# Reading a nanobody's interface with CheY

The target is the chemotaxis protein CheY from Candidatus Lokiarchaeota archaeon.

Target sequence: MILVSVFIVEDDKSIQTLYKKFLDLYGFEVAGTASNGEEAVQKFKAFERKPDIILMDHRMPVKDGLKATKEILSIEQNANIIFASADKTVKQEALKLGILGFLEKPFSLEVLIEYIKNMATHKHI

Starting nanobody, numbered sequentially along the chain: QLQLVESGGGLVQAGGSMRLSCAASRNIIDYLVGWHRQAPGKQRELVAKIIYVRTDYADSVKGRFTISRDNTKNTVYLQMNSLKVEDTAVYYCAAYNFPSGEEYWGQGTQVTVSS

The two are predicted to dock like this:
Amino acid sequence: MILVSVFIVEDDKSIQTLYKKFLDLYGFEVAGTASNGEEAVQKFKAFERKPDIILMDHRMPVKDGLKATKEILSIEQNANIIFASADKTVKQEALKLGILGFLEKPFSLEVLIEYIKNMATHKHI
Amino acid sequence: QLQLVESGGGLVQAGGSMRLSCAASRNIIDYLVGWHRQAPGKQRELVAKIIYVRTDYADSVKGRFTISRDNTKNTVYLQMNSLKVEDTAVYYCAAYNFPSGEEYWGQGTQVTVSS
């Protein structure tokens, strides 16, 4: 059985760990983690099997979420990116890039898990 | 709480075109919106869906149907070209909110394609 895989891009290690724990608990595979947008792009290129969903934070050192999102979508235009940000000024730009979802911080882990479940299994409305 | 109203259906000859509209009673920018159809005696099937700028289509309609949205009017459209008799069905608009799991449906609009 192949689990739905999630690539976590988040510069805060405590939040990464919390995401990993919740995703594991709810039956998702963590394909990997990245702590900034540059690491995210490089790891994305290196995956032999691309992650099913990318959880992308915006404010990160080296390369932010918008820039990383643009680069990843240029590599794989159907990448399923959930963009998570407290910075609502970037929402419209992120939507135009072709993200699949936008989560405004703060959000509960239960909301995140439900979002991922619904995206992963939604073939019918 | 959210109402969806389909319009634009009717009778059209095979090879013709028709545009359906799905008007929402409030902002649906963050909703996955889809067009579904149900022919008599058949199961309801997804035809096309849109979320933000991303679209997807059933194989049977690719190249013939186009889904689009106008967020200033809270409206999603289905442009149907090169219509076939097998496209005859009741067409339903549905809106789905990923974070909440909320799902809303319109009442449907009949599309009849005659040969």
């Amino acid at each position: 059985m192949i689990l739905v895989s999630v690539f976590i891009v988040e510069d805060d290690k405590s939040i990464q760990t919390l995401y990993k724990k919740f995703l594991d608990l709810y039956g998702f595979e963590v394909a990997g983690t990245a702590s900034n947008g540059e690491e995210a792009v490089q790891k994305f290129k290196a995956f032999e099997r691309k992650p099913d969903i990318i959880l992308m934070d915006h404010r990160m050192p080296v390369k932010d979420g918008l820039k990383a999102t643009k680069e990843i979508l240029s590599i794989e235009q159907n990448a399923n990116i959930i963009f998570a940000s407290a910075d609502k000024t970037v929402k419209q730009e992120a939507l135009k890039l072709g993200i699949l979802g936008f989560l405004e911080k703060p959000f509960s882990l239960e909301v995140l898990i439900e979002y991922i479940k619904n995206m992963a299994t939604h073939k019918h409305i | 709480q959210l109402q969806l109203v389909e319009s634009g259906g009717g009778l059209v000859q095979a090879g013709g075109s028709m545009r359906l509209s799905c008007a929402a009673s409030r902002n649906i920018i963050d909703y996955l919106v889809g067009w579904h159809r149900q022919a008599p005696g058949k199961q309801r099937e997804l035809v096309a869906k849109i979320i933000y700028v991303r679209t997807d289509y059933a194989d049977s309609v690719k190249g013939r149907f186009t889904i689009s949205r106008d967020n200033t009017k809270n409206t999603v459209y289905l442009q149907m070209n090169s219509l076939k008799v097998e496209d005859t069905a009741v067409y339903y608009c549905a809106a789905y909110n990923f974070p909440s799991g909320e799902e809303y449906w319109g009442q449907g609009t009949q599309v009849t394609v005659s040969s």

Every structure and every effect on binding described here is computed, not measured.

## The helix bearing CheY's Asn118 and His122

The binder's Leu32 rests against target His122 and Ile125, while its Tyr96 lies on target Asn118 and His122 and hydrogen-bonds to the former. What does L32E+Y96F do?

Result: Predicted affinity increases, and this design becomes the incumbent, the one on which new substitutions are made. Glu32 hydrogen-bonds to target His122, and Phe96 keeps the packing without the hydrogen bond. Binder Lys49 and Asp56 also gain contacts with target His124 and Ile125, respectively. A carboxylate is a plausible partner for histidine, though neither substitution is tested alone.

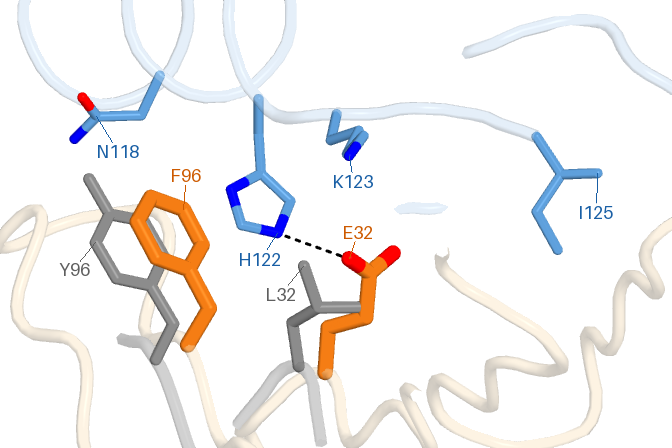
L32E+Y96F near target Asn118 and His122, with old side chains gray, new ones orange and target residues blue. Each close-up shows one of several predicted models, with close polar atoms joined by dashes; only those that persist from model to model count as bonds in the text.

Binder Ser100 and Gly101, in the CDR3 loop, only graze target Asn118. What comes of adding a methyl group to each with S100T+G101A?

Result: Predicted affinity is about the same, and the incumbent stays. Both new residues still graze target Asn118, and Ala101 also brushes target Glu114. These positions seem peripheral enough to accommodate small additions.

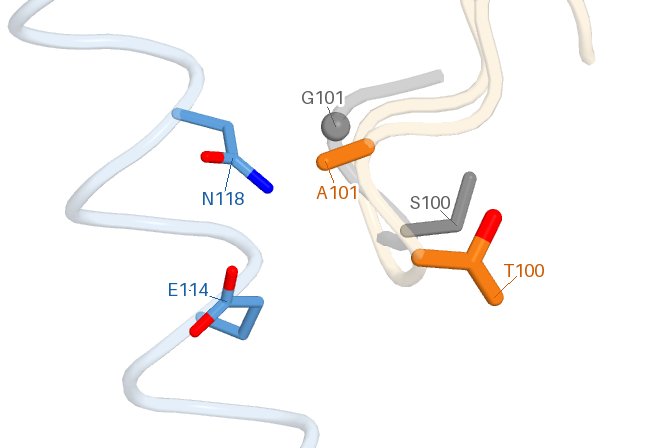
S100T+G101A beside target Glu114 and Asn118.

## The surfaces facing the binder's three loops

In CDR2, binder Tyr52 covers target Leu95, Leu100 and Gly101; in CDR3, Pro99 leans on target Tyr115. How does Y52F+P99R fare?

Result: Predicted affinity decreases. Phe52 keeps the same partners, and Arg99 reaches target Val111 as well as Tyr115, so lost packing is no explanation. The cost may lie in placing a charge on a hydrophobic patch, or in removing the tyrosine hydroxyl.

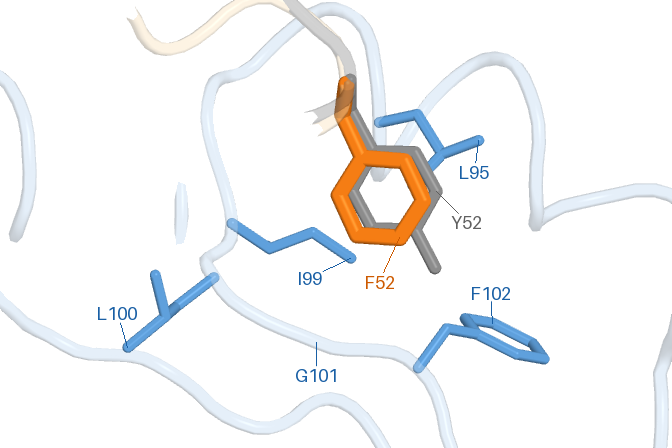
Y52F among target Leu95, Leu100 and Gly101.

Binder Glu32 hydrogen-bonds to target His122, which binder Glu103 just skims. What if both become threonine, in E32T+E103T?

Result: There is a large decrease in predicted affinity. Neither threonine holds a lasting contact, and the bond from binder Lys49 to target His124 disappears. Threonine is probably too short to reach the histidine as Glu32 does, although the lost negative charges could also matter.

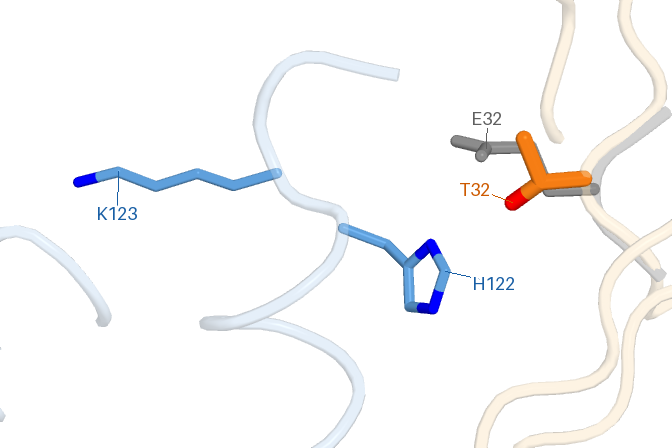
E32T near target His122 and Lys123.

Suppose one CDR3 position loses an aromatic ring and another gains one. With binder Phe96 on target Asn118 and His122, and binder Pro99 on target Tyr115, what follows from F96N+P99Y?

Result: Predicted affinity decreases sharply. The binder cannot be placed reliably, leaving no new contacts to read. Asparagine may be a poor replacement for a broad packing surface, or tyrosine may crowd position 99.

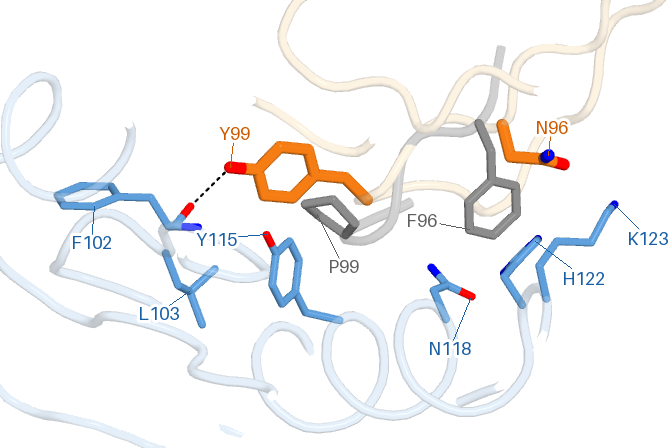
F96N+P99Y with target Tyr115, Asn118 and His122.

Binder Phe98 nestles among target Tyr115, Asn118, Met119 and His122, its backbone hydrogen-bonded to that asparagine. What happens when F98W+E103A enlarges this ring and trims the glutamate that skims target His122?

Result: The prediction is a decrease in affinity. Trp98 keeps the same contacts, but Ala103 has no stable partner, and binder Lys49 and Asp56 let go of target His124 and Ile125. The larger ring might shift the binder, or the glutamate might contribute more than its faint contact suggests.

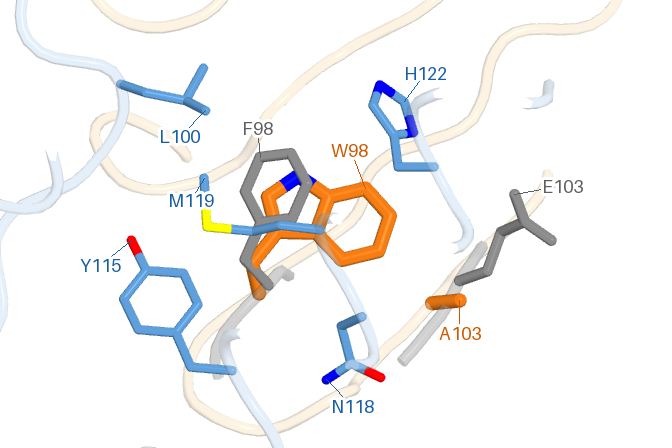
F98W+E103A around target Tyr115, Met119 and His122.

Consider that same Phe98 on the target helix, together with binder Tyr52 on target Leu95, Leu100 and Gly101. Where does Y52P+F98Y lead?

Result: Predicted affinity decreases greatly. Pro52 retains only target Leu95, although binder Ile51 now meets target Leu100. Tyr98 loses target His122, and binder Lys49 loses its bond to target His124. Proline probably covers the hydrophobic patch poorly and may distort the loop, but the hydroxyl at 98 could share the blame.

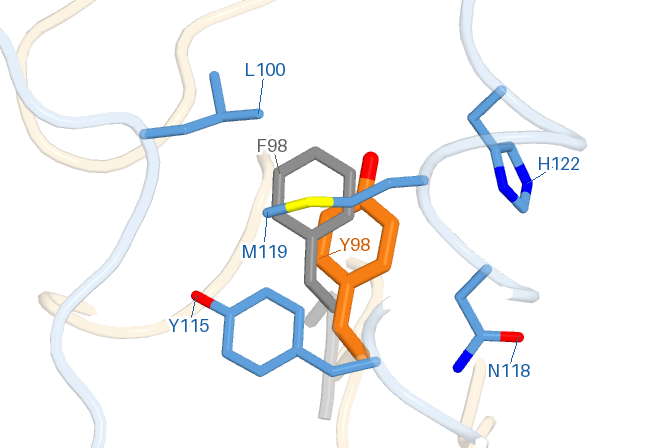
F98Y among target Tyr115, Asn118, Met119 and His122.

Binder Val53 sits against target Lys96, and binder Gly101 lightly touches target Asn118. How does the interface respond to the more polar pair V53D+G101N?

Result: A steep decrease in predicted affinity follows, with no dependable binding geometry. Aspartate could in principle pair with lysine, but valine may be using the lysine's hydrocarbon stem, which a carboxylate would suit poorly. Asparagine might also restrict the loop at 101.

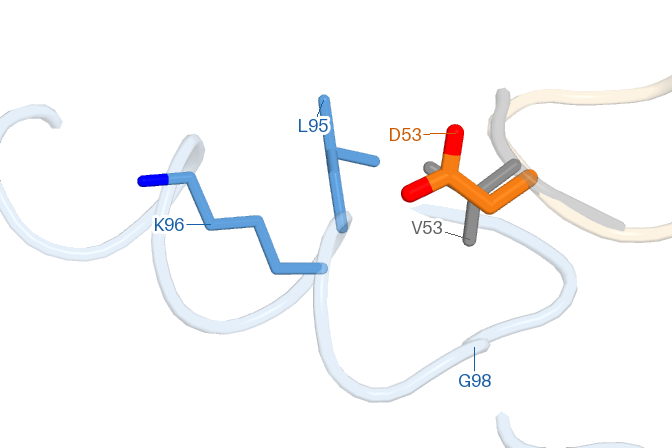
V53D beside target Leu95, Lys96 and Gly98.

## CheY's Tyr115, His122 and the region around Asn80

Return to binder Phe96, against target Asn118 and His122, and binder Pro99, against target Tyr115. What is the effect of F96Y+P99L?

Result: Predicted affinity increases, making this the incumbent. Both residues keep their predecessors' partners, while binder Leu46, Lys49 and Asp56 lose their contacts with target His124 and Ile125, which therefore appear dispensable. Leucine may fit the target's tyrosine ring better or free the backbone, but the contacts do not establish the cause, and the restored hydroxyl at 96 may contribute.

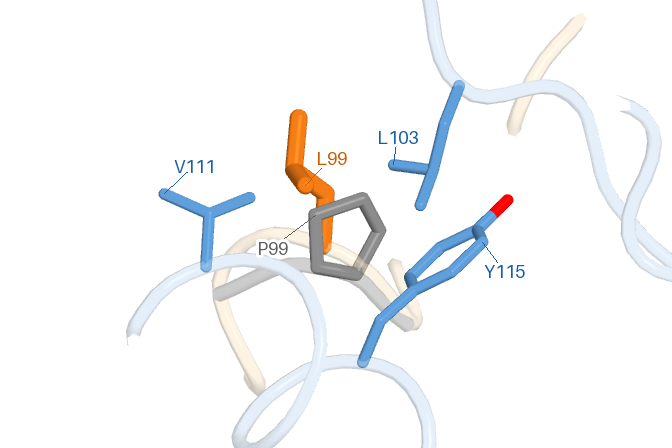
P99L near target Leu103, Val111 and Tyr115.

Target His122 now has a hydrogen bond with binder Glu32 and contact with binder Tyr96, which also covers target Asn118. What should we expect from E32N+Y96V?

Result: Predicted affinity decreases by a wide margin, and the binder's placement becomes uncertain. Both side chains are shorter, so a likely reading is that they give up the polar and aromatic contacts with this histidine at once.

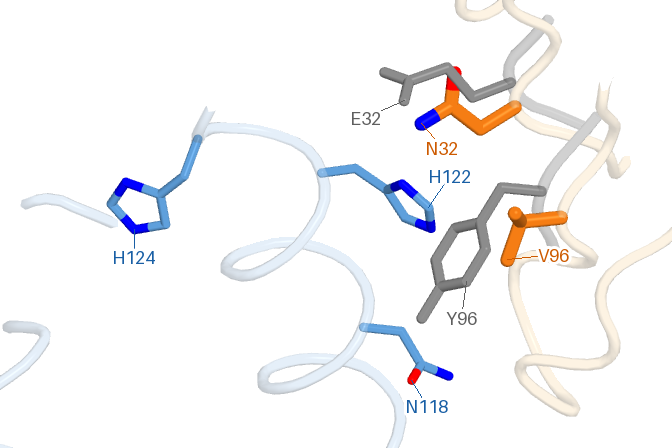
E32N+Y96V with target Asn118, His122 and His124.

Binder Arg54 hydrogen-bonds to target Asn80 and the backbone of target Asn78, Ala79 and Gly98, while lying on target Leu100. What does E32L+R54L do, replacing both this arginine and the glutamate bonded to target His122?

Result: The decrease in predicted affinity is large, and no trustworthy complex emerges. Leucine's side chain can make none of those hydrogen bonds. Because the starting design has a defined interface with Leu32, suspicion falls mainly on losing Arg54.

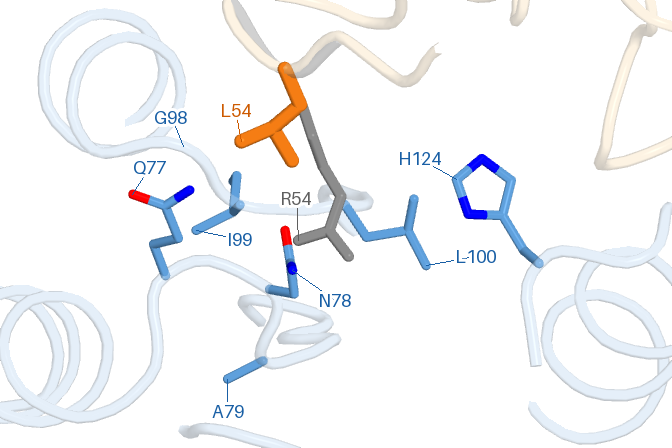
R54L, overlaid on the earlier design's pose, near target Asn78, Ala79, Gly98 and Leu100.

Now leave Glu32 in place and take binder Tyr52, currently on target Leu95 and Leu100, along with Arg54 and its backbone bonds. How does Y52F+R54L compare with the incumbent?

Result: Again predicted affinity decreases steeply, without a reliable placement. Phe52 kept its contacts earlier, so the shared R54L is the likelier cause. Arginine's several hydrogen-bond donors are well suited to exposed backbone carbonyls.

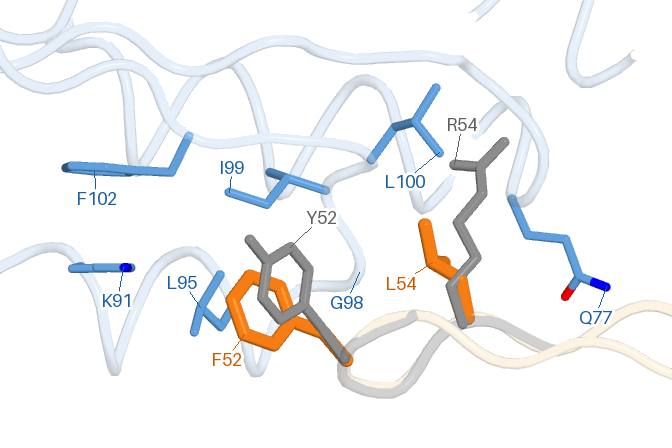
Y52F+R54L, overlaid on the earlier design's pose, with target Leu95, Gly98 and Leu100.

## The rim and the aromatic core

Binder Asn97 has no persistent contact with CheY, and binder Ser100 only brushes target Asn118. What does N97D+S100G change?

Result: Predicted affinity increases, and both substitutions pass into the new incumbent. Asp97 and Gly100 touch no more than their predecessors did. Instead, binder Ile51 gains target Leu100 and binder Tyr52 adds target Ile99 and Gly101, while Arg54 loses its bond to target Gly98. An altered CDR3 shape or charge may reseat the binder, though the local contacts offer no explanation.

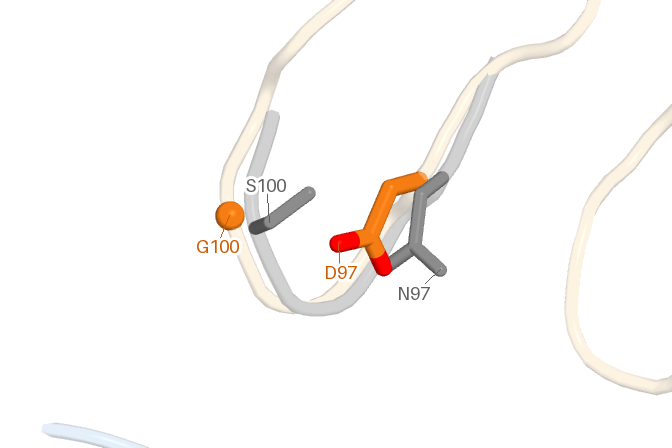
N97D+S100G, with no target residue near enough to be drawn.

Binder Ile29 makes glancing contact with target Leu95, as binder Gly100 does with target Asn118. What is the outcome of I29E+G100S?

Result: Predicted affinity is essentially unchanged, so the incumbent remains. Glu29 forms a salt bridge with target Lys91, hydrogen-bonds to target Gln92 and rests on target Leu95; Ser100 still only grazes the helix. Exposed polar contacts may barely repay the cost of shedding water, or losing glycine may cancel a gain.

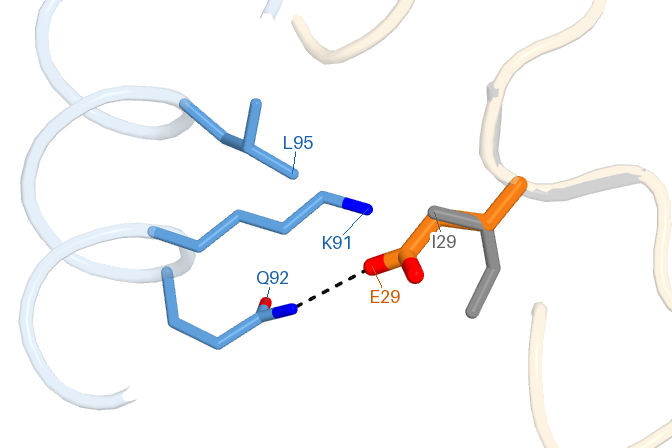
I29E beside target Lys91, Gln92 and Leu95.

Binder Phe98 lies against target Tyr115, Met119 and His122, while binder Gly101 hardly reaches target Asn118. What if both become tyrosine, in F98Y+G101Y?

Result: Predicted affinity decreases greatly. Tyr98 keeps those partners, both new rings contact target Asn118, and binder Arg54 regains target Gly98. However, binder Tyr96 stops packing against that asparagine, and binder Ile51 leaves target Leu100. Crowding at the helix, or a hydroxyl in a site better suited to a plain ring, could outweigh the added contacts.

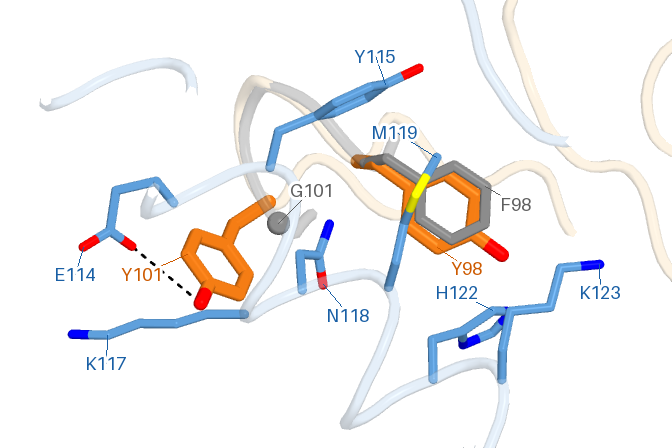
F98Y+G101Y along target Tyr115, Asn118, Met119 and His122.

Binder Tyr52 now spans target Leu95, Ile99, Leu100 and Gly101, and binder Gly100 skims target Asn118. How does Y52V+G100Q turn out?

Result: Affinity is predicted to decrease sharply, and the binding geometry is unresolved. Valine, like proline before it, probably cannot span the patch that a ring covers. Glutamine may separately disturb the shape of CDR3.

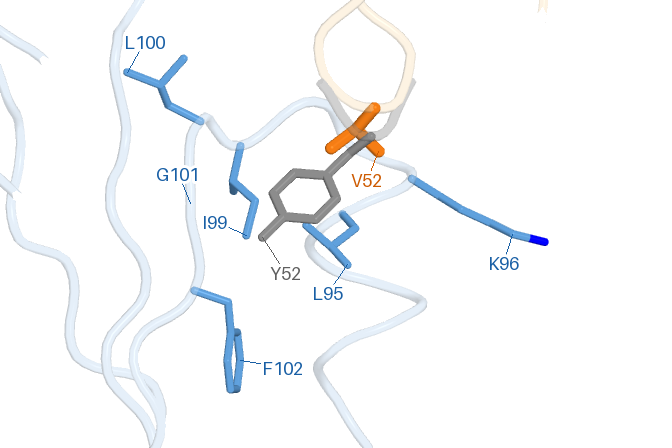
Y52V among target Leu95, Ile99, Leu100 and Gly101.

Binder Arg54 bonds to target Asn78, Ala79 and Asn80, while binder Tyr96 lies on target Asn118 and His122 and bonds to the former's backbone. What do two tryptophans, R54W+Y96W, bring?

Result: A large decrease in predicted affinity comes with no convincing placement. Tryptophan is unlikely to reproduce arginine's spread of hydrogen bonds, and it may be too bulky at 96, where phenylalanine and tyrosine both fit.

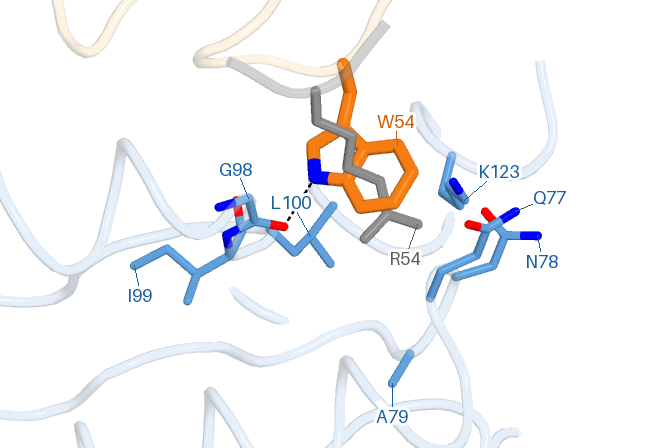
R54W near target Asn78, Ala79, Gly98 and Leu100.

Binder Ile29 grazes target Leu95, and binder Leu99 rests on target Tyr115. Where does I29A+L99R leave the design?

Result: Predicted affinity decreases. Ala29 has no lasting contact and Arg99 still meets target Tyr115, while binder Ile51 and Tyr52 lose target Leu100 and Ile99, respectively. Both designs with Arg99 fall behind, suggesting a preference for a nonpolar residue, though neither isolates it.

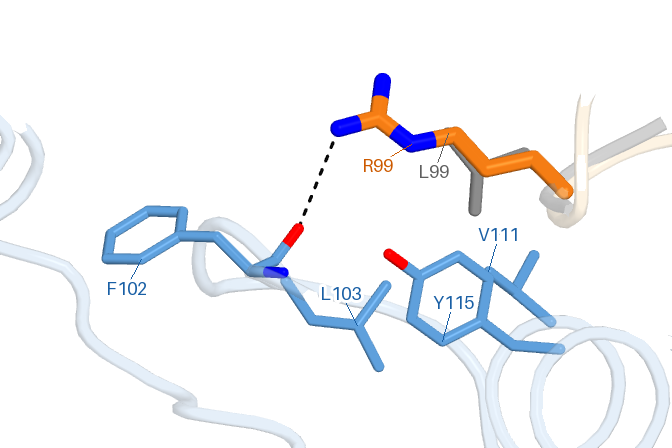
L99R beside target Leu103, Val111 and Tyr115.

## The whole interface

The best design overall is the incumbent, carrying L32E+N97D+P99L+S100G, with position 96 back at its original tyrosine. Its predicted affinity is far higher than the starting design's, and its interface is modelled with confidence.

Final sequence: QLQLVESGGGLVQAGGSMRLSCAASRNIIDYEVGWHRQAPGKQRELVAKIIYVRTDYADSVKGRFTISRDNTKNTVYLQMNSLKVEDTAVYYCAAYDFLGGEEYWGQGTQVTVSS

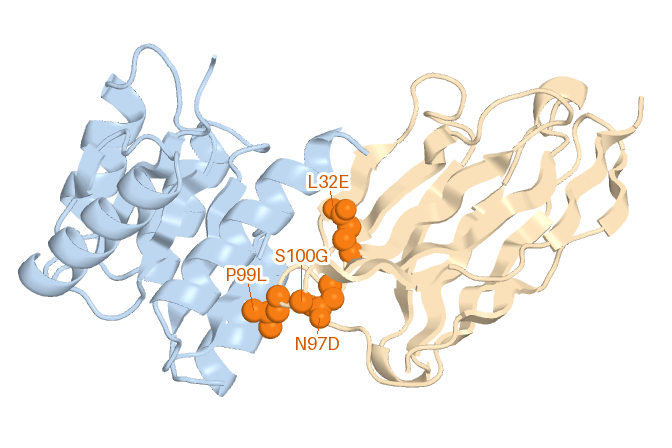
The whole final complex, with the target pale blue, the binder pale orange and the side chains that differ from the start as orange spheres.

What, then, does this CheY want from a binder? Along its helix, the predictions favor binder Glu32 bonding to target His122, tyrosine or phenylalanine at 96, Phe98 among target Tyr115, Met119 and His122, and a nonpolar residue such as leucine at 99. In CDR2 they favor Tyr52 across target Leu95 and Leu100, flanked by hydrophobic Ile51 and Val53, with Arg54 donating hydrogen bonds around target Asn78 to Asn80. Binder Asp30 keeps a salt bridge to target Lys91 but is never varied, and binder Asp97 with Gly100 appears to help indirectly.

The predictions disfavor shortening the binder's side chains at 32, 52 or 96, replacing Arg54, enlarging Phe98 and putting charge at 53 or 99. Designs with glutamine at 100, or asparagine or tyrosine at 101, also fare poorly. Since the substitutions come in pairs, each preference is an inference, and extra contacts alone do not ensure higher predicted affinity.